# Nanobody substitutions against a bacterial TfoX N-terminal domain

The nanobody covers a largely nonpolar surface on a bacterial TfoX N-terminal domain-containing protein. This surface is made up of one face of the helix at the start of the chain and a few side chains from the neighbouring strands. The structures and outcomes described here are all computational predictions, plausible but not measured by experiment.

Target sequence: MRPEVVAFLCSLPEVYVRRMFGADCFLVGGRMFAFAYGGYLVLRLPGREYGEALALPGARPFYLRPGVPFGRWVEVPEDMAAADPAFPLARAAYEAVLAEGPQRERRGVRRRRHHPSRI

Starting nanobody (VHH) sequence: QVQLVESGGGLVQAGGSLRLSCAVSGRTLGNYFIGWFRQAPGKEREFVAGIHWPSGLSYVADSAKGRFTISRDNAKNSVYLQMDSLKPEDTALYYCAAKSLSSYYRVTTAEGYDYWGQGTQVTVSS

Computed backbone of the complex, before any changes:
């Protein structure tokens, strides 16, 4: 992972890193908003920024398996995501997740068929 | 205040190995990035490798990729630079430095590093 990407993500308030499924994952408030995989920065983006990210050269939906996108996750080549430490897509991913708050806190419910949000 | 002390430099033949250590004292590191820089005579300081202290995520510059490895030891409050397959071009004064990541994240240049060690000389003979 490029050091500028690490430094930027880790400078955001309350961000922490967990190693999950062979990837370095960036979390805030118990929710993952980014992870590093195979020369890509993979971001969980709101609908507006999701569309913008897909327009970048080399960007594509993150697939859970061939042909099956994994929600609103976009893989962006590190060269495109790390051009400047103030890059807006990674900040947008962080802000969107922060604004949602802890997903389970409001319900205290054992959800059926949660996706592997444990990555 | 944070103090950084480098050790492990010396004279080594080309193809040999050295392990540099950077001992951190004065206070427990928080959200810091620790970098190794080197400076050969007549040249500017050059980023070699760095590590994000809390997470252990690391990077090695292209000139040293595949030959150098950076690591940390939380218990000893230390960062290590393992240098293998050394070349005469690696001859330099090697510095350890620390930067707080509160609001500034350019880490591959010497700008903005808050604390610096005294340096340890590495000399690689042909």
């Amino acid at each position: 992972m490029r050091p500028e990407v690490v430094a930027f993500l880790c400078s955001l308030p309350e961000v922490y890193v967990r190693r999950m499924f062979g990837a370095d994952c960036f979390l805030v408030g118990g929710r993952m908003f980014a992870f590093a995989y195979g020369g890509y920065l993979v971001l969980r983006l709101p609908g507006r920024e999701y569309g913008e990210a897909l327009a970048l050269p080399g960007a594509r939906p993150f697939y859970l398996r061939p042909g099956v996108p994994f929600g609103r996750w976009v893989e962006v080549p590190e060269d495109m995501a790390a051009a400047d430490p103030a890059f807006p897509l990674a900040r947008a991913a962080y802000e969107a997740v922060l604004a949602e708050g802890p997903q389970r806190e409001r319900r205290g419910v054992r959800r059926r068929r949660h996706h592997p949000s444990r990555i | 205040q944070v103090q950084l002390v480098e050790s492990g430099g010396g004279l080594v033949q080309a193809g040999g190995s050295l392990r540099l250590s950077c001992a951190v004292s004065g206070r427990t590191l928080g959200n810091y990035f620790i970098g190794w820089f080197r400076q050969a005579p007549g040249k500017e300081r050059e980023f070699v490798a760095g590590i994000h202290w809390p997470s252990g995520l690391s990077y090695v510059a292209d000139s040293a990729k595949g030959r150098f490895t950076i690591s940390r030891d939380n218990a000893k409050n230390s960062v290590y630079l393992q240098m293998d397959s050394l070349k005469p071009e690696d001859t330099a004064l090697y510095y350890c430095a620390a930067k707080s990541l509160s609001s500034y994240y350019r880490v591959t240049t010497a700008e903005g590093y808050d604390y610096w060690g005294q340096g340890t000389q590495v000399t690689v003979s042909s």

Residues are numbered sequentially along each chain, not by an antibody scheme. The target's helix presents Pro3, Val6, Ala7, Phe8, Cys10 and Ser11, and its strands add Val17, Asp24 and Phe26. In the starting nanobody, CDR1 reaches Cys10, CDR2 spans the helix and strands, and CDR3 lies along the helix.

Every substitution is in the nanobody. Each mutant is made from and compared with the parent, meaning the best design up to that point.

## Leu57Tyr

Leu57Tyr is expected to reduce affinity sharply. In the parent, Leu57 of CDR2 nestles among the target's Val6, Val17, Asp24 and Phe26, where the helix meets the strands. With tyrosine there, the model cannot place the nanobody reliably. A long, rigid ring with a polar tip probably fits poorly in a space that suits a compact aliphatic side chain. The parent keeps its leucine.

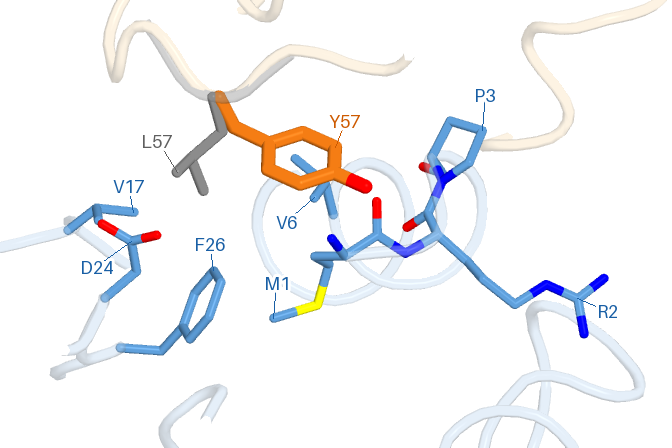
Leu57Tyr laid onto the parent's pose near the target's Val6, Val17, Asp24 and Phe26, with the old side chain in gray, the new one in orange and target residues in blue. Dashes in these pictures mark polar contacts in a single prediction; the text counts only contacts that most of the models share.

## Ser55Asp/Leu101Glu

With Ser55Asp/Leu101Glu, predicted affinity is far lower. The parent's Ser55 in CDR2 rests against target Val17, while its Leu101 in CDR3 covers target Ala7 and Ser11. The mutant has no dependable bound arrangement. Both substitutions bring a carboxylate to uncharged surface, where shedding water is likely to be costly, but their separate effects are unknown. Neither is kept.

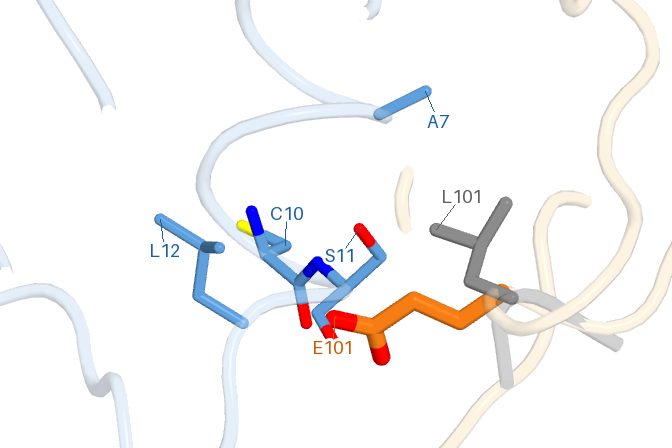
Leu101Glu laid onto the parent's pose, beside target Ala7, Cys10, Ser11 and Leu12.

## Ile34Val

Ile34Val leaves predicted affinity essentially unchanged. Neither side chain at this CDR1 position makes a lasting contact with the target. Valine is isoleucine's slightly smaller, similarly branched relative, and the nanobody appears to tolerate the exchange. The parent stays as it is.

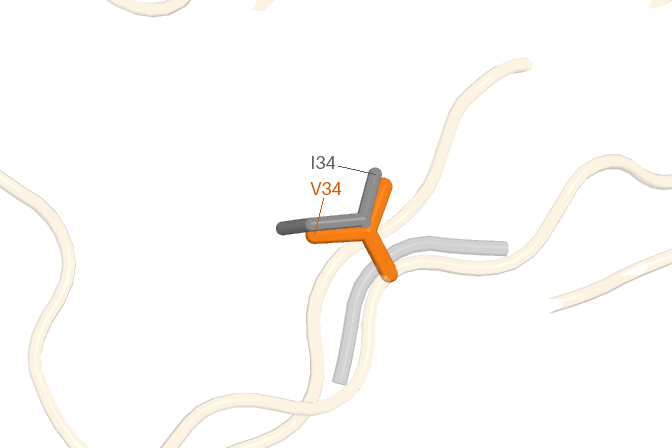
Ile34Val, with no target residue near enough to be drawn.

## Phe33Ile

The predicted effect of Phe33Ile is strongly negative. Phe33 in CDR1 only grazes target Pro3 in the parent, yet the isoleucine mutant has no well-defined position on the target. So small a contact does not explain the size of the loss. The aromatic ring may also support the surrounding binding loops in a way that isoleucine cannot. Phe33 is retained.

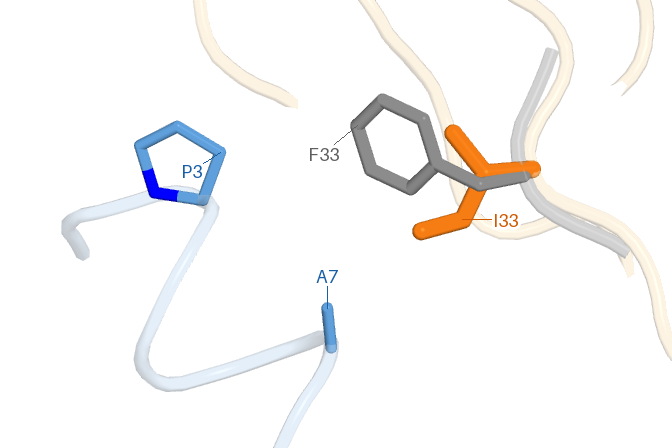
Phe33Ile laid onto the parent's pose, near target Pro3 and Ala7.

## Leu57Ile/Lys99Ala

Predicted affinity increases with Leu57Ile/Lys99Ala. Ile57 meets the same target residues as leucine did, Val6, Val17, Asp24 and Phe26, keeping the size and nonpolar character of the side chain while moving its branch point. Position 99 in CDR3 has no consistent target contact as either lysine or alanine. Elsewhere, the nanobody's Phe33 settles more fully against target Pro3.

This comparison alone cannot divide the gain between the two substitutions. Both are carried forward in the new parent.

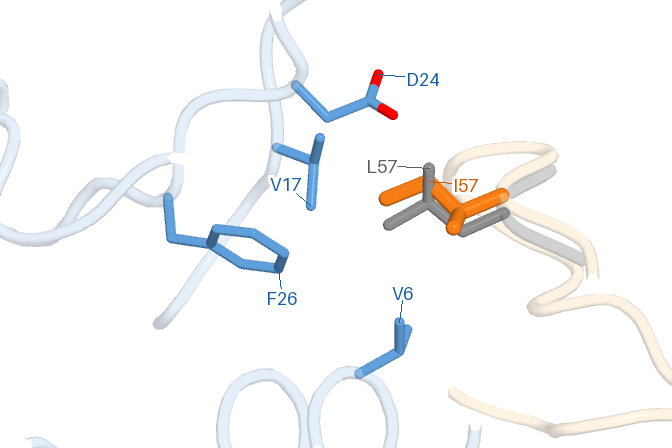
Leu57Ile among target Val6, Val17, Asp24 and Phe26.

## Asn31Asp

The Asn31Asp mutant is expected to be a much weaker binder. In the parent, Asn31 of CDR1 hydrogen-bonds to the backbone of target Cys10, and with aspartate the model finds no convincing complex. The two side chains have almost the same shape, but aspartate is charged and lacks the amide's hydrogen-bond donor. If the partner is the Cys10 carbonyl oxygen, a favourable bond would become a repulsion. Asn31 stays.

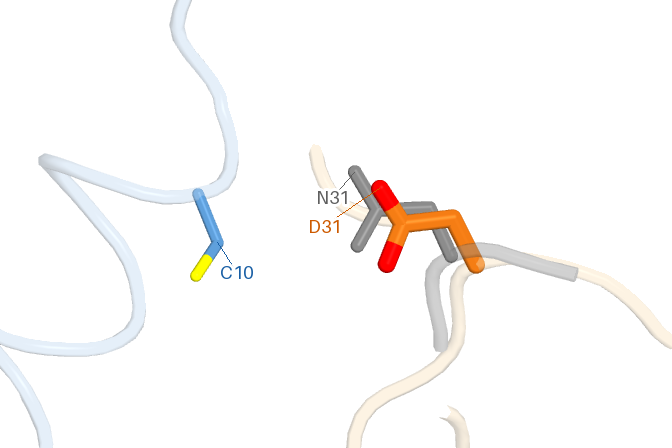
Asn31Asp laid onto the parent's pose, next to target Cys10.

## Ser103Lys

Ser103Lys is expected to enhance affinity. Ser103 in CDR3 has no regular contact with the target, whereas the longer lysine just reaches target Ser11. That light touch is a thin explanation for the gain. Lysine can keep its charge in water at the rim of an interface, and it may complement nearby acidic residues, though no salt bridge is seen. This mutant becomes the parent.

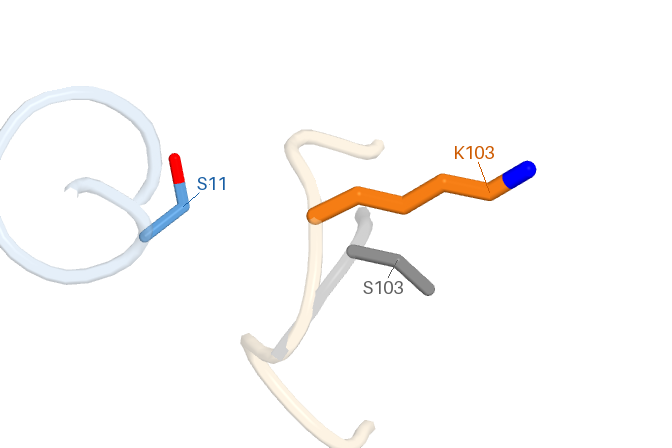
Ser103Lys beside target Ser11.

## Ser58Leu

Predicted affinity decreases with Ser58Leu. Ser58 in CDR2 brushes target Met1, and leucine loses even this contact without forming another. The lost contact is too minor to be a clear cause. A larger nonpolar side chain might unsettle the segment between the nanobody's Ile57 and Tyr59, both of which lie against the target. The serine is kept.

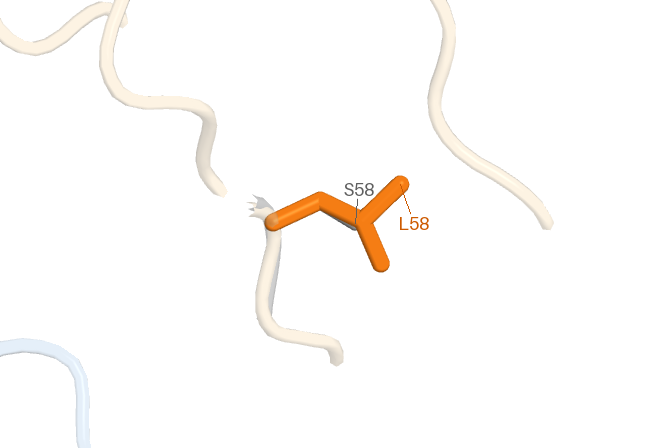
Ser58Leu, with no target residue within drawing range.

## Phe33Asn

For Phe33Asn, the predicted effect is large and negative. The parent's Phe33 now lies against target Pro3, a favourable pairing of aromatic and proline rings. The asparagine mutant cannot be positioned with any certainty. Since nonpolar isoleucine also fares badly here, the loss of the broad, flat ring is a likelier cause than polarity alone. The parent is unchanged.

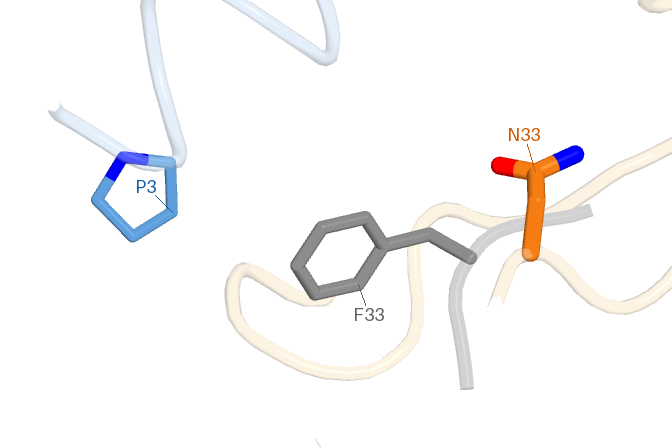
Phe33Asn next to target Pro3.

## Thr108Tyr

Thr108Tyr is expected to reduce affinity greatly. In the parent, Thr108 of CDR3 sits against target Pro3 and hydrogen-bonds to target Glu4. Tyrosine touches both residues but loses the hydrogen bond, and the nanobody's framework residue Phe47 also comes against Pro3. The extra contact evidently does not compensate. The bulky ring may shift how the nanobody sits over the start of the helix, so the lost bond need not be the whole cause. Thr108 remains.

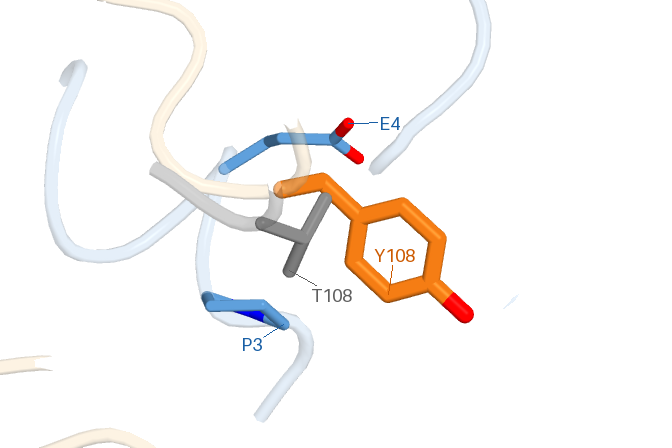
Thr108Tyr beside target Pro3 and Glu4.

## Ala99Lys

Predicted affinity is lower with Ala99Lys, which restores the starting residue. Neither side chain engages the target in any sustained way, so contacts do not account for the difference. Alanine may leave more room for CDR3 to adopt its bound shape.

This reversal isolates position 99 and shows that alanine is favoured in the current parent. It suggests that Lys99Ala contributed to the earlier paired gain, while leaving the share of Leu57Ile unresolved. Ala99 is kept.

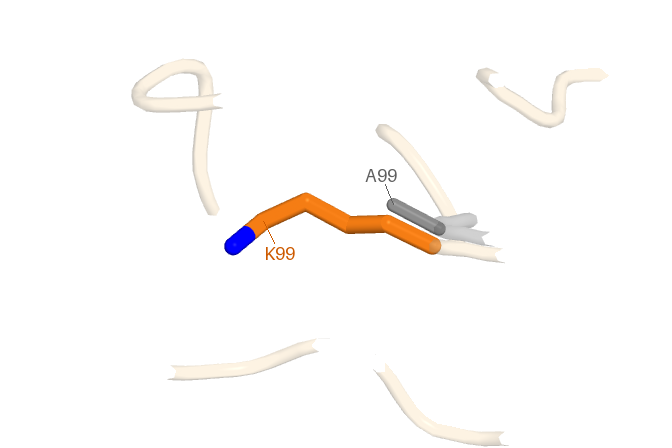
Ala99Lys, with no target residue close enough to appear.

## Tyr105Arg

The Tyr105Arg mutant is expected to be a stronger binder. Although Tyr105 of CDR3 lies against target Ala7 and Phe8 in the starting design, it only skims Ala7 in the current parent, and arginine does the same. The contacts therefore leave the gain unexplained. A charged, flexible side chain may suit this peripheral position better than a little-used aromatic ring. Arg105 passes into the new parent.

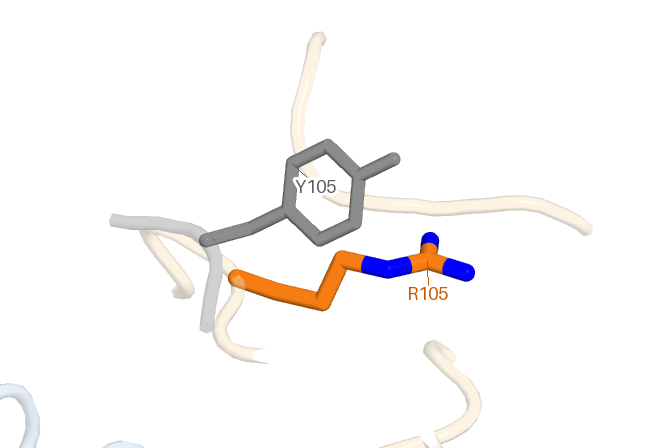
Tyr105Arg, with no target residue near enough to be shown.

## Tyr59Phe/Tyr104His

Tyr59Phe/Tyr104His has a negative predicted effect. In CDR2, the parent's Tyr59 rests on target Pro3, and phenylalanine extends this contact to Met1, Arg2 and Val6. In CDR3, the parent's Tyr104 covers target Ala7, Phe8 and Phe87, the last from a loop distant in sequence, whereas histidine retains only Phe8. The backbones of the nanobody's Val107 and Thr108 also gain hydrogen bonds to target Glu4.

One plausible reading is that the smaller, more polar histidine gives up nonpolar packing worth more than the new contacts. Neither substitution is tested alone, however, so either could be responsible. Both tyrosines stay.

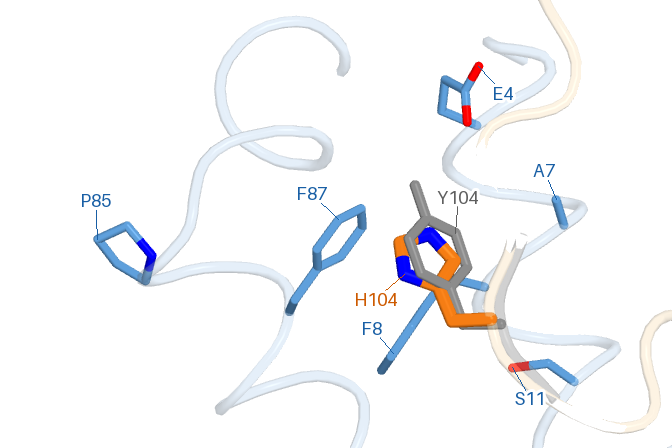
Tyr104His with target Glu4, Ala7, Phe8, Ser11, Pro85 and Phe87.

## Phe33Pro

Predicted affinity decreases steeply with Phe33Pro. The parent's ring contact with target Pro3 is removed, and the model no longer settles on a binding orientation. Proline also restricts the backbone and lacks an amide hydrogen, which could distort CDR1. What it shares with isoleucine and asparagine, though, is the absence of an aromatic ring, the simplest explanation for all three results. Phe33 is kept.

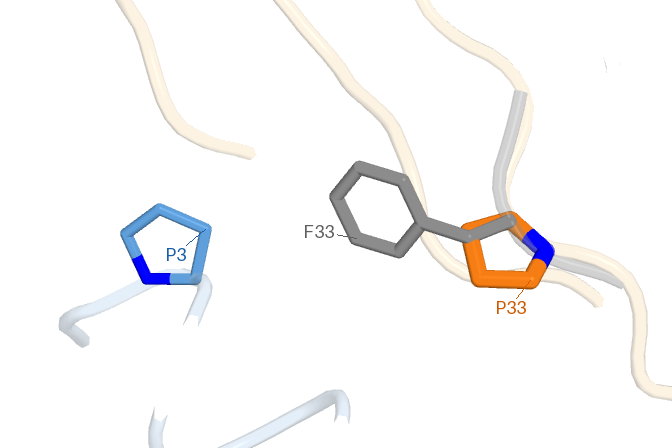
Phe33Pro laid onto the parent's pose, near target Pro3.

## His52Asn

With His52Asn, predicted affinity is much lower. His52 in CDR2 lies across target Val6 and Cys10, which are one helical turn apart, and the asparagine mutant yields no trustworthy complex. Asparagine can mimic some of histidine's hydrogen bonding, but it probably offers too little surface to cover these nonpolar side chains. The substitution is not adopted.

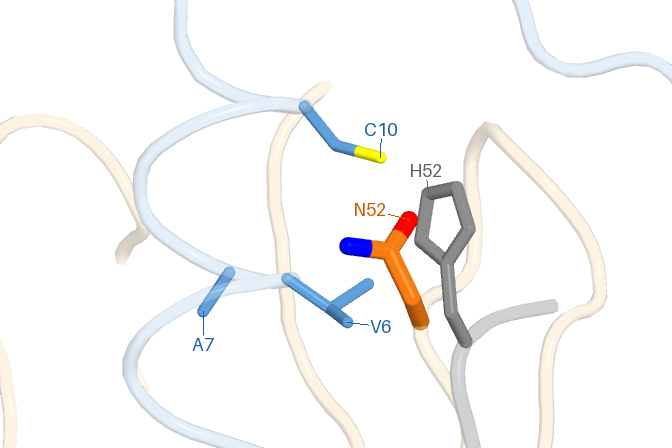
His52Asn beside target Val6, Ala7 and Cys10.

## The resulting design

The best design overall is the Tyr105Arg mutant, which differs from the starting nanobody by Leu57Ile/Lys99Ala/Ser103Lys/Tyr105Arg. Its predicted affinity is far higher than that of the starting design, and its interface is modelled with confidence.

Final nanobody sequence: QVQLVESGGGLVQAGGSLRLSCAVSGRTLGNYFIGWFRQAPGKEREFVAGIHWPSGISYVADSAKGRFTISRDNAKNSVYLQMDSLKPEDTALYYCAAASLSKYRRVTTAEGYDYWGQGTQVTVSS

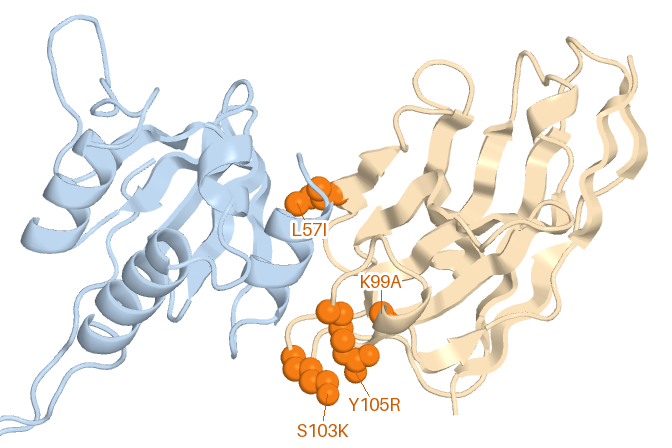
The whole final complex, with the target in pale blue, the nanobody in pale orange and the side chains that differ from the start as orange spheres.

## What this target wants from a binder

The predictions favor close, mostly nonpolar coverage of the target's first helix and the adjoining strands. At nanobody position 57, they favor leucine or isoleucine against target Val6, Val17, Asp24 and Phe26. They also favor the rings of Phe33 at target Pro3 and His52 over target Val6 and Cys10, a neutral amide at position 31 for the Cys10 backbone, and a small polar threonine at position 108 beside target Pro3 and Glu4.

The nanobody's Ser55 on target Val17, Leu101 on Ala7 and Ser11, Tyr59 on Pro3, Tyr104 on Ala7, Phe8 and Phe87, and Val107 on Pro3 and Ala7 complete the interface. Their individual requirements are less certain, because they are changed only in pairs or, for Val107, not at all.

Outside this core, the predictions favor alanine over lysine at position 99, basic side chains at the peripheral CDR3 positions 103 and 105, and serine over leucine at 58. They argue against tyrosine at 57 or 108, against giving up the rings at 33 or 52, and against acidic side chains at 31 or at 55 and 101 together.